User: Which surface does my nanobody cover on this helix-turn-helix protein from Nonomuraea?

Target: MTDPVRDAAACVAQALGITMAELTEIASTLSASDQPARSDGENLLLALGEIVRSEPSRYDLVDAAEAAKILGVSRSRLHLLAETKPDFPQQRYPHLAGKLWRRQDIDVFNGTWDRRVGRPPKTT

Starting nanobody: QVQLQESGGGLVQAGGSLRLSCVASGRTFSDLVSVWFRQAPGKERKFVAAIAGGTTFYAESVKGRFTISRDNAKNTVHLQMNSLKPEDTAVYYCHSVSVISLRAYWGKGTQVTVSS

Structure prediction before any mutation:
Amino acid sequence: MTDPVRDAAACVAQALGITMAELTEIASTLSASDQPARSDGENLLLALGEIVRSEPSRYDLVDAAEAAKILGVSRSRLHLLAETKPDFPQQRYPHLAGKLWRRQDIDVFNGTWDRRVGRPPKTT
Amino acid sequence: QVQLQESGGGLVQAGGSLRLSCVASGRTFSDLVSVWFRQAPGKERKFVAAIAGGTTFYAESVKGRFTISRDNAKNTVHLQMNSLKPEDTAVYYCHSVSVISLRAYWGKGTQVTVSS
Repeated sequence: MTDPVRDAAACVAQALGITMAELTEIASTLSASDQPARSDGENLLLALGEIVRSEPSRYDLVDAAEAAKILGVSRSRLHLLAETKPDFPQQRYPHLAGKLWRRQDIDVFNGTWDRRVGRPPKTT
Repeated sequence: QVQLQESGGGLVQAGGSLRLSCVASGRTFSDLVSVWFRQAPGKERKFVAAIAGGTTFYAESVKGRFTISRDNAKNTVHLQMNSLKPEDTAVYYCHSVSVISLRAYWGKGTQVTVSS
């Protein structure tokens, strides 16, 4: 008998790069502390929710369209920046479908990169 | 304390769209992890899409066609289903867990039928 909630939790964990061992350990603390009966899968979903809630910047991801909007460039220009700028943020969770970055990393890059000459200008 | 009610199912031709809604009645519960499941006739219930925090996740079979979203002010989760195929025919269930109350909730399901 399969637990479809456990399958969902496993799929999400894999997509986020969270090990099932890590998730199971957090879930065990939740099941030990509460009286309402929940399935093992529901405890895993709660553990995922707690991880995402406690580390919101780690899992606040943007795709190419949103990253381009943040940087004020086209999607084509975004991909060129990602290929050619050595300080362009690293793609996160490359096992996920599509290209994803942390919003925080894109925000930092947006505040530092030089749009015209490829090097940041010094301000006086 | 919380009850989930799905709506928006129905009959649609292949290539069409439907928007499912799952409304949570009761007091506001923040930080839900919400999941849509579906169960085709004679099959086990399977994962479709999830939303946790602001991040969304999809089964491979629905990526690019379905979009999960949440309106926390209205305690509502949506599943926008585009480019529907006969294989999407199923009862769709809303499931939510609250990291605040540590409770889990299921809706009663809504039927989606996609004719060829």

Advisor: It covers a largely hydrophobic helical surface, spanning target P4 to L16 and E42 to R53, plus the loop residue R38. Numbering runs sequentially along each chain, without an antibody scheme. All structures and outcomes here are computed, and none has been tested experimentally.

User: Call the best design so far the parent. Binder S98 in CDR3 grazes target L46, and A104 rests against target E42. Does S98→N with A104→V compromise recognition?

Advisor: No, predicted recognition is about the same, and the parent stays. N98 still grazes L46, V104 meets target R38 as well as E42, and binder V99 gains target E50. The added contacts bring no clear benefit.

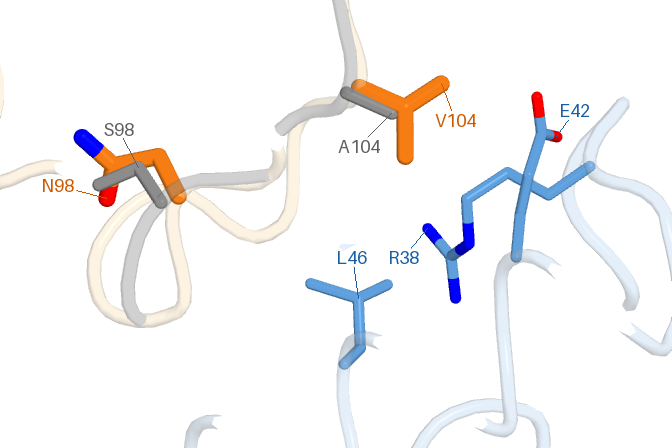
S98→N and A104→V are shown with old side chains in gray, new ones in orange, and target R38, E42 and L46 in blue. Here and below, any dashes link polar atoms that lie close in one sampled model; some don't hold up in repeat predictions, and the text doesn't count them.

User: Where does A104→I, at that same spot against target E42, stand relative to the parent?

Advisor: Far behind in predicted binding. The mutant has no reliable placement on the target, so its contacts are unknown. Isoleucine may be too bulky for a space that accepts valine.

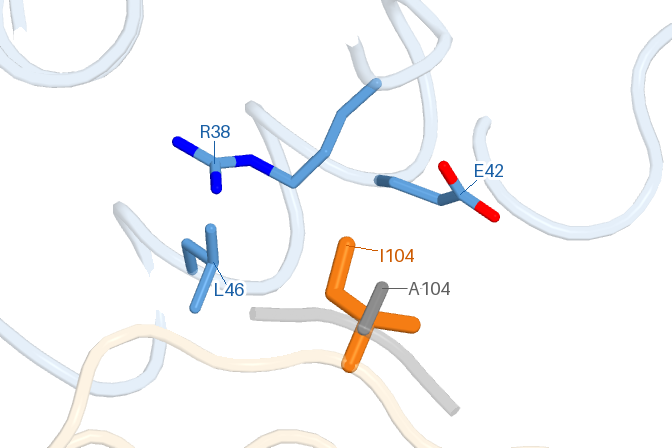
A104→I is shown near target R38, E42 and L46.

User: Binder V97 in CDR3 lies against target L45 and L46. Would V97→I improve our hit?

Advisor: No, it is a predicted setback, with an uncertain binding pose. Valine may already fit these leucines closely, leaving little room for another carbon.

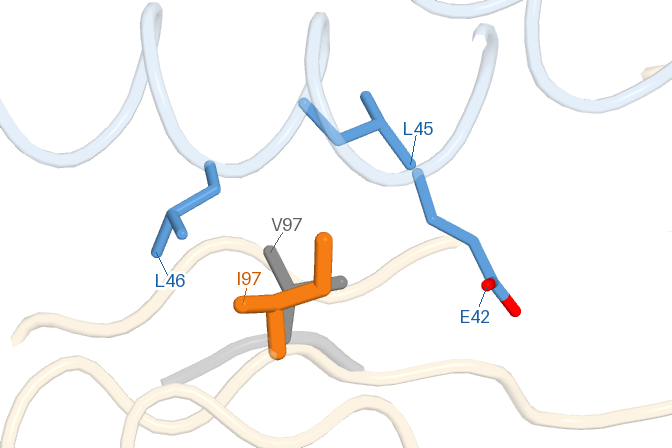
V97→I is shown with target E42, L45 and L46.

User: Binder F57 in CDR2 covers target V12, A15 and L16. Is F57→L expected to enhance or reduce affinity?

Advisor: It is expected to do neither, so F57 stays. Leucine touches target C11, V12 and A15, which suggests that this nonpolar patch does not require an aromatic ring.

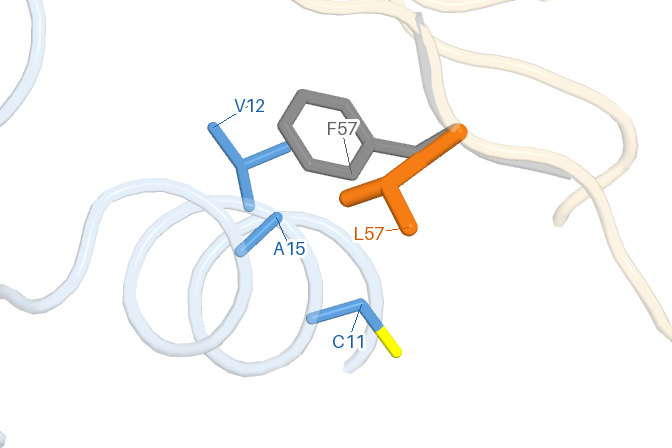
F57→L is shown with target C11, V12 and A15.

User: Binder A52 and G53 in CDR2 both brush target V52. Is it true that A52→G with G53→V would leave binding unaffected?

Advisor: No, predicted binding drops, and no dependable pose emerges. Losing the alanine methyl may cost packing, or replacing G53 may strain the loop, but the two effects cannot be separated.

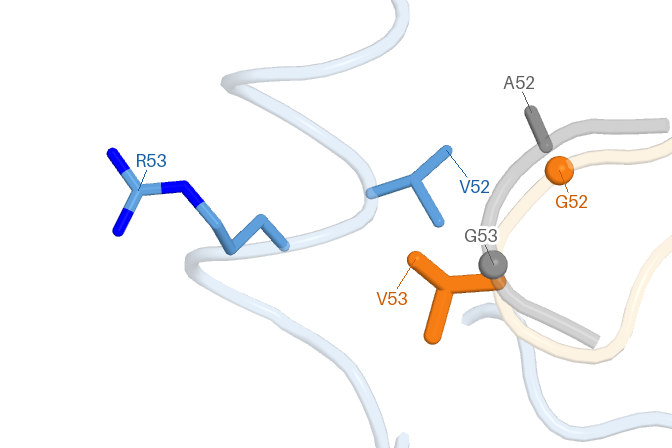
A52→G and G53→V are overlaid on the parent's pose near target V52 and R53.

User: Does F57→Y, on the ring covering target V12, A15 and L16, compromise recognition?

Advisor: Yes, predicted recognition is badly compromised, and the mutant cannot be placed with confidence. Tyrosine adds only a hydroxyl, so the likely cost is burying a polar group on a hydrophobic patch.

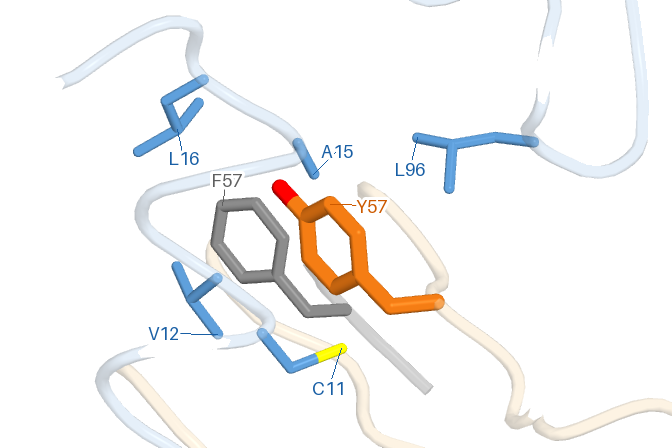
F57→Y is shown with target C11, V12, A15, L16 and L96.

User: Binder D31 in CDR1 leans on target R53, while A52 skims target V52. Where does the mutant with D31→N and A52→G stand?

Advisor: Far behind the parent in the prediction, with no trustworthy pose. Removing a negative charge near R53 could hurt, but so could the glycine, which has now appeared in two poorer mutants.

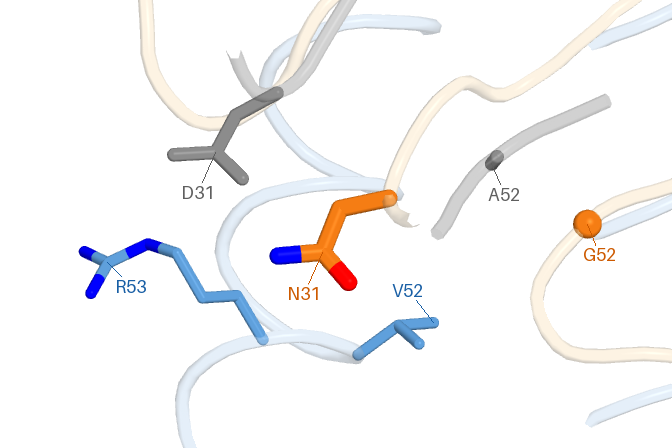
D31→N and A52→G are shown with target V52 and R53.

User: Binder V99 in CDR3 sits against target G49 and R53. Would V99→L, together with A52→G beside target V52, improve our hit?

Advisor: No, a large setback is predicted, and the pose is again unresolved. Leucine might crowd the helix at G49. Every mutant carrying A52→G fares worse, though none tests it alone.

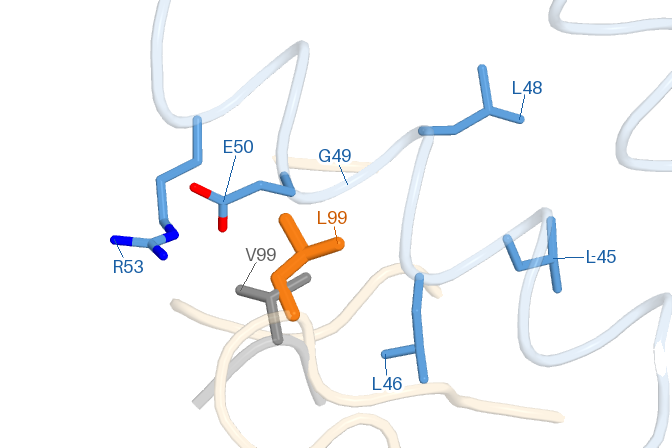
V99→L is overlaid on the parent's pose near target L46, G49, E50 and R53.

User: In CDR2, binder G54 has no consistent contact, and T55 only grazes target Y59. Is G54→V with T55→V expected to enhance or reduce affinity?

Advisor: It is expected to enhance it, and this mutant becomes the parent. V54 settles against target L61 and V62, while V55 lightly touches target L16, L61, L96 and L100. Together they probably extend the interface over hydrophobic surface that was little used.

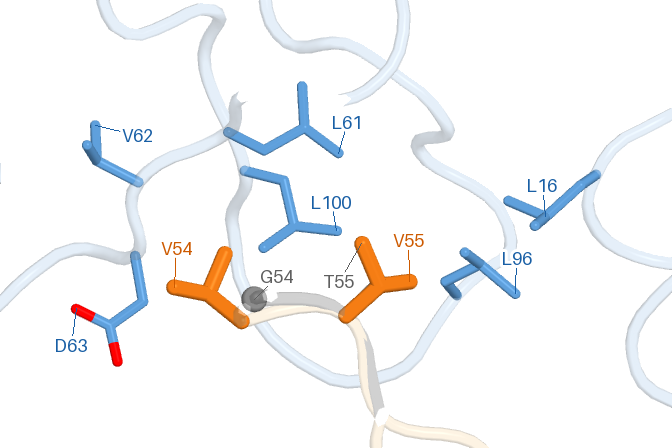
G54→V and T55→V are shown with target L16, L61, V62, L96 and L100.

User: Binder A104 still rests on target E42. Would A104→S leave binding unaffected?

Advisor: Yes, predicted binding is essentially unaffected, so alanine stays. Serine keeps the contact and adds a hydrogen bond to E42, which may only repay the cost of taking both groups away from water.

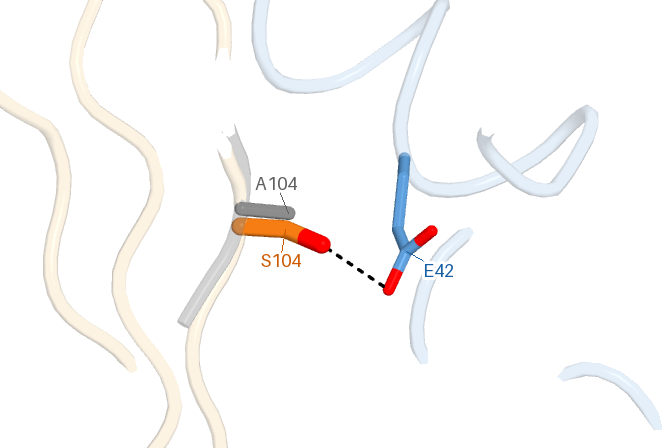
A104→S is shown beside target E42.

User: Binder F57 now contacts target V12, A15, L16 and L96. In CDR3, L102 touches target Q35 and makes a backbone hydrogen bond to target R38. Does F57→I with L102→V compromise recognition?

Advisor: No, predicted recognition improves, and both changes enter the parent. I57 lies on V12 and A15, while V102 keeps the backbone bond but no longer presses on Q35. These reduced contacts do not explain the gain, and neither change can be credited alone.

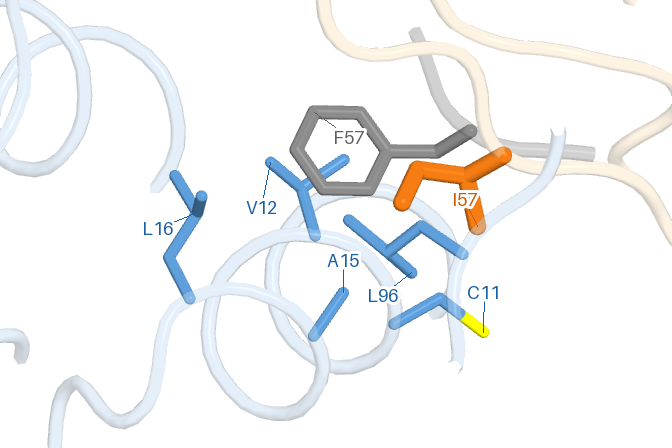
F57→I is shown with target C11, V12, A15, L16 and L96.

User: Binder R103 in CDR3 lies against target P36, and A104 against target E42. Where does R103→V with A104→R stand relative to this parent?

Advisor: Behind it in predicted binding. R104 forms a salt bridge with E42, but V103 has no lasting target contact. Losing P36, or fitting arginine into a tight space, may outweigh the favorable charge pairing.

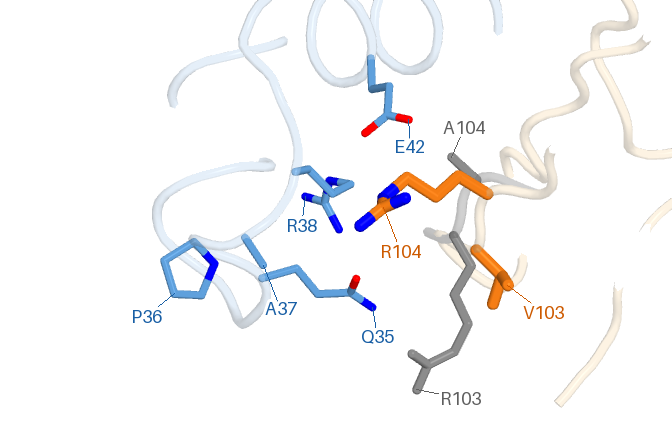
R103→V and A104→R are shown with target Q35, P36, R38 and E42.

User: Binder V99 now meets target G49 and E50. Would V99→I, along with A104→E at the target E42 contact, improve our hit?

Advisor: No, the prediction is a major setback. I99 touches target G49 and R53, and E104 puts its negative charge close to E42. Binder H95 also loses E42, and binder R103 loses target P36. Repulsion is a plausible cause, although I99 may contribute.

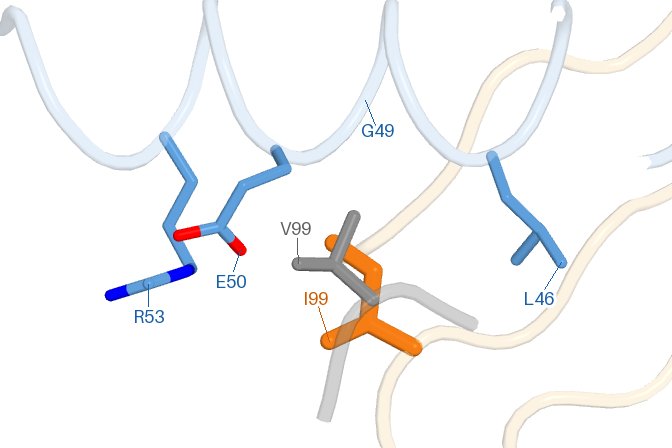
V99→I is shown with target L46, G49, E50 and R53.

User: In this parent, binder A52 makes only glancing contact with target V12. Is A52→I expected to enhance or reduce affinity?

Advisor: It is expected to enhance it, and I52 joins the parent. It reaches target L48 and V52, probably filling hydrophobic space that alanine leaves open. The gain belongs to this single change, and comes even though binder R103 loosens its contact with target P36.

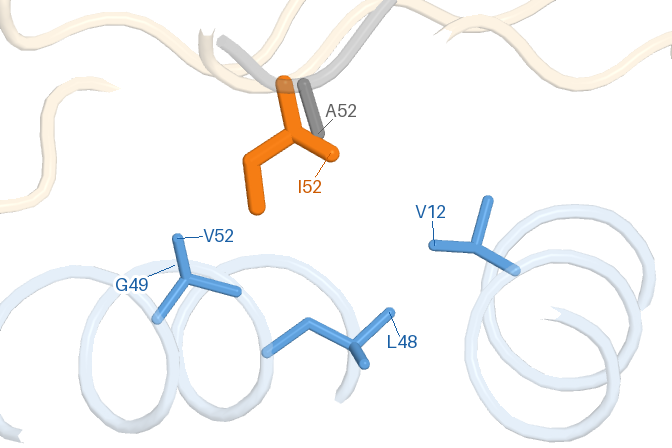
A52→I is shown with target V12, L48, G49 and V52.

User: Binder V54 nestles against target L61, V62 and L100, while binder R103 brushes target P36 and L46. Is it true that V54→D with R103→E would leave binding unaffected?

Advisor: No, modelled binding drops. D54 gives up the hydrophobic packing and sits near the like charge of target D60, while E103 just skims L46. The aspartate looks the likelier cause, though it is not tested alone.

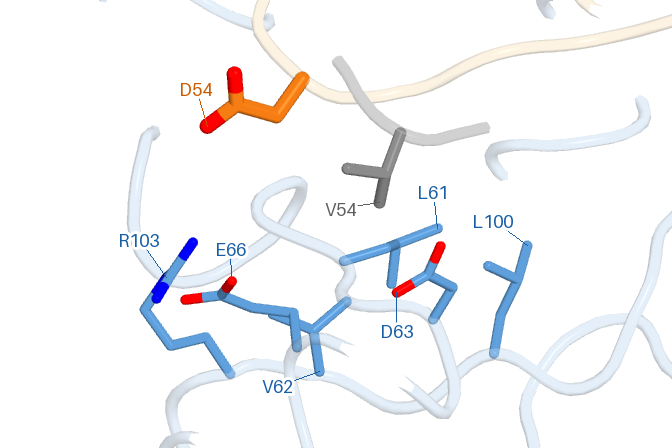
V54→D is shown with target L61, V62, D63 and L100.

User: Binder I57 covers target C11, V12 and A15, and binder I100 in CDR3 has no stable contact. Does I57→W with I100→D compromise recognition?

Advisor: Yes, predicted recognition is compromised, so the parent stays. D100 forms a salt bridge with target R53, and W57 touches target V12 and L96, but binder F47 loses target C11. The large ring may disturb the fit along this helix more than the salt bridge helps.

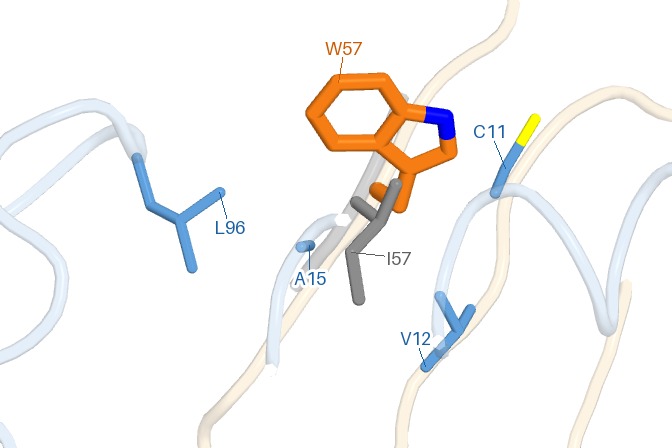
I57→W is shown with target C11, V12, A15 and L96.

User: Which design is best overall?

Advisor: The one carrying A52→I, G54→V, T55→V, F57→I and L102→V. It is predicted to be far better than the start, and its interface is modelled with confidence.

Final nanobody: QVQLQESGGGLVQAGGSLRLSCVASGRTFSDLVSVWFRQAPGKERKFVAAIIGVVTIYAESVKGRFTISRDNAKNTVHLQMNSLKPEDTAVYYCHSVSVISVRAYWGKGTQVTVSS

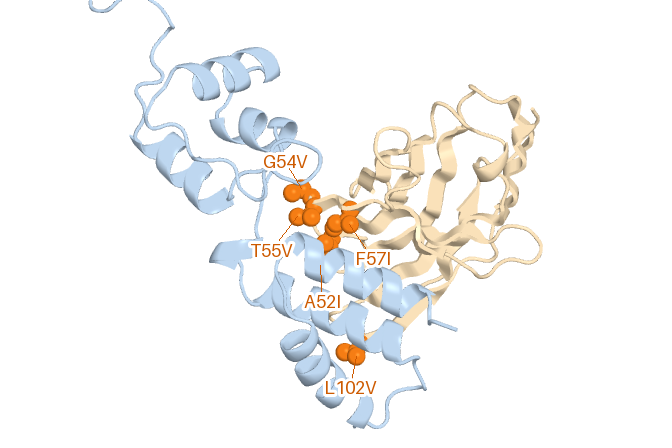
The final complex is shown with the target in pale blue, the binder in pale orange, and side chains that differ from the start as orange spheres.

User: What does this target want from a binder?

Advisor: The predictions favor branched, nonpolar side chains across CDR2: binder I52 on target L48 and V52, V54 on target L61, V62 and L100, V55 on target L16, and I57 on target C11, V12 and A15. Of these, only I52 shows its benefit in isolation.

They also keep the original core. Binder framework residues F37, R45, F47 and W106 cover the target helix from P4 to C11. Binder V33, V35 and V97 gather on target L45, and V99 lies over target G49, E50 and R53. Target E42 is held by binder H95, A104 and a hydrogen bond from W106, while binder V102 makes a backbone hydrogen bond to target R38.

The predictions favor keeping valine at binder 97 and a small, uncharged residue at 104, and avoiding tyrosine at 57. With less certainty, because the changes come in pairs, they disfavor glycine at 52, tryptophan at 57, larger residues at 99, and acids at 54 or 104, where target acids lie nearby. On this surface, well-fitted hydrophobic contact appears to count for more than an added hydrogen bond or salt bridge.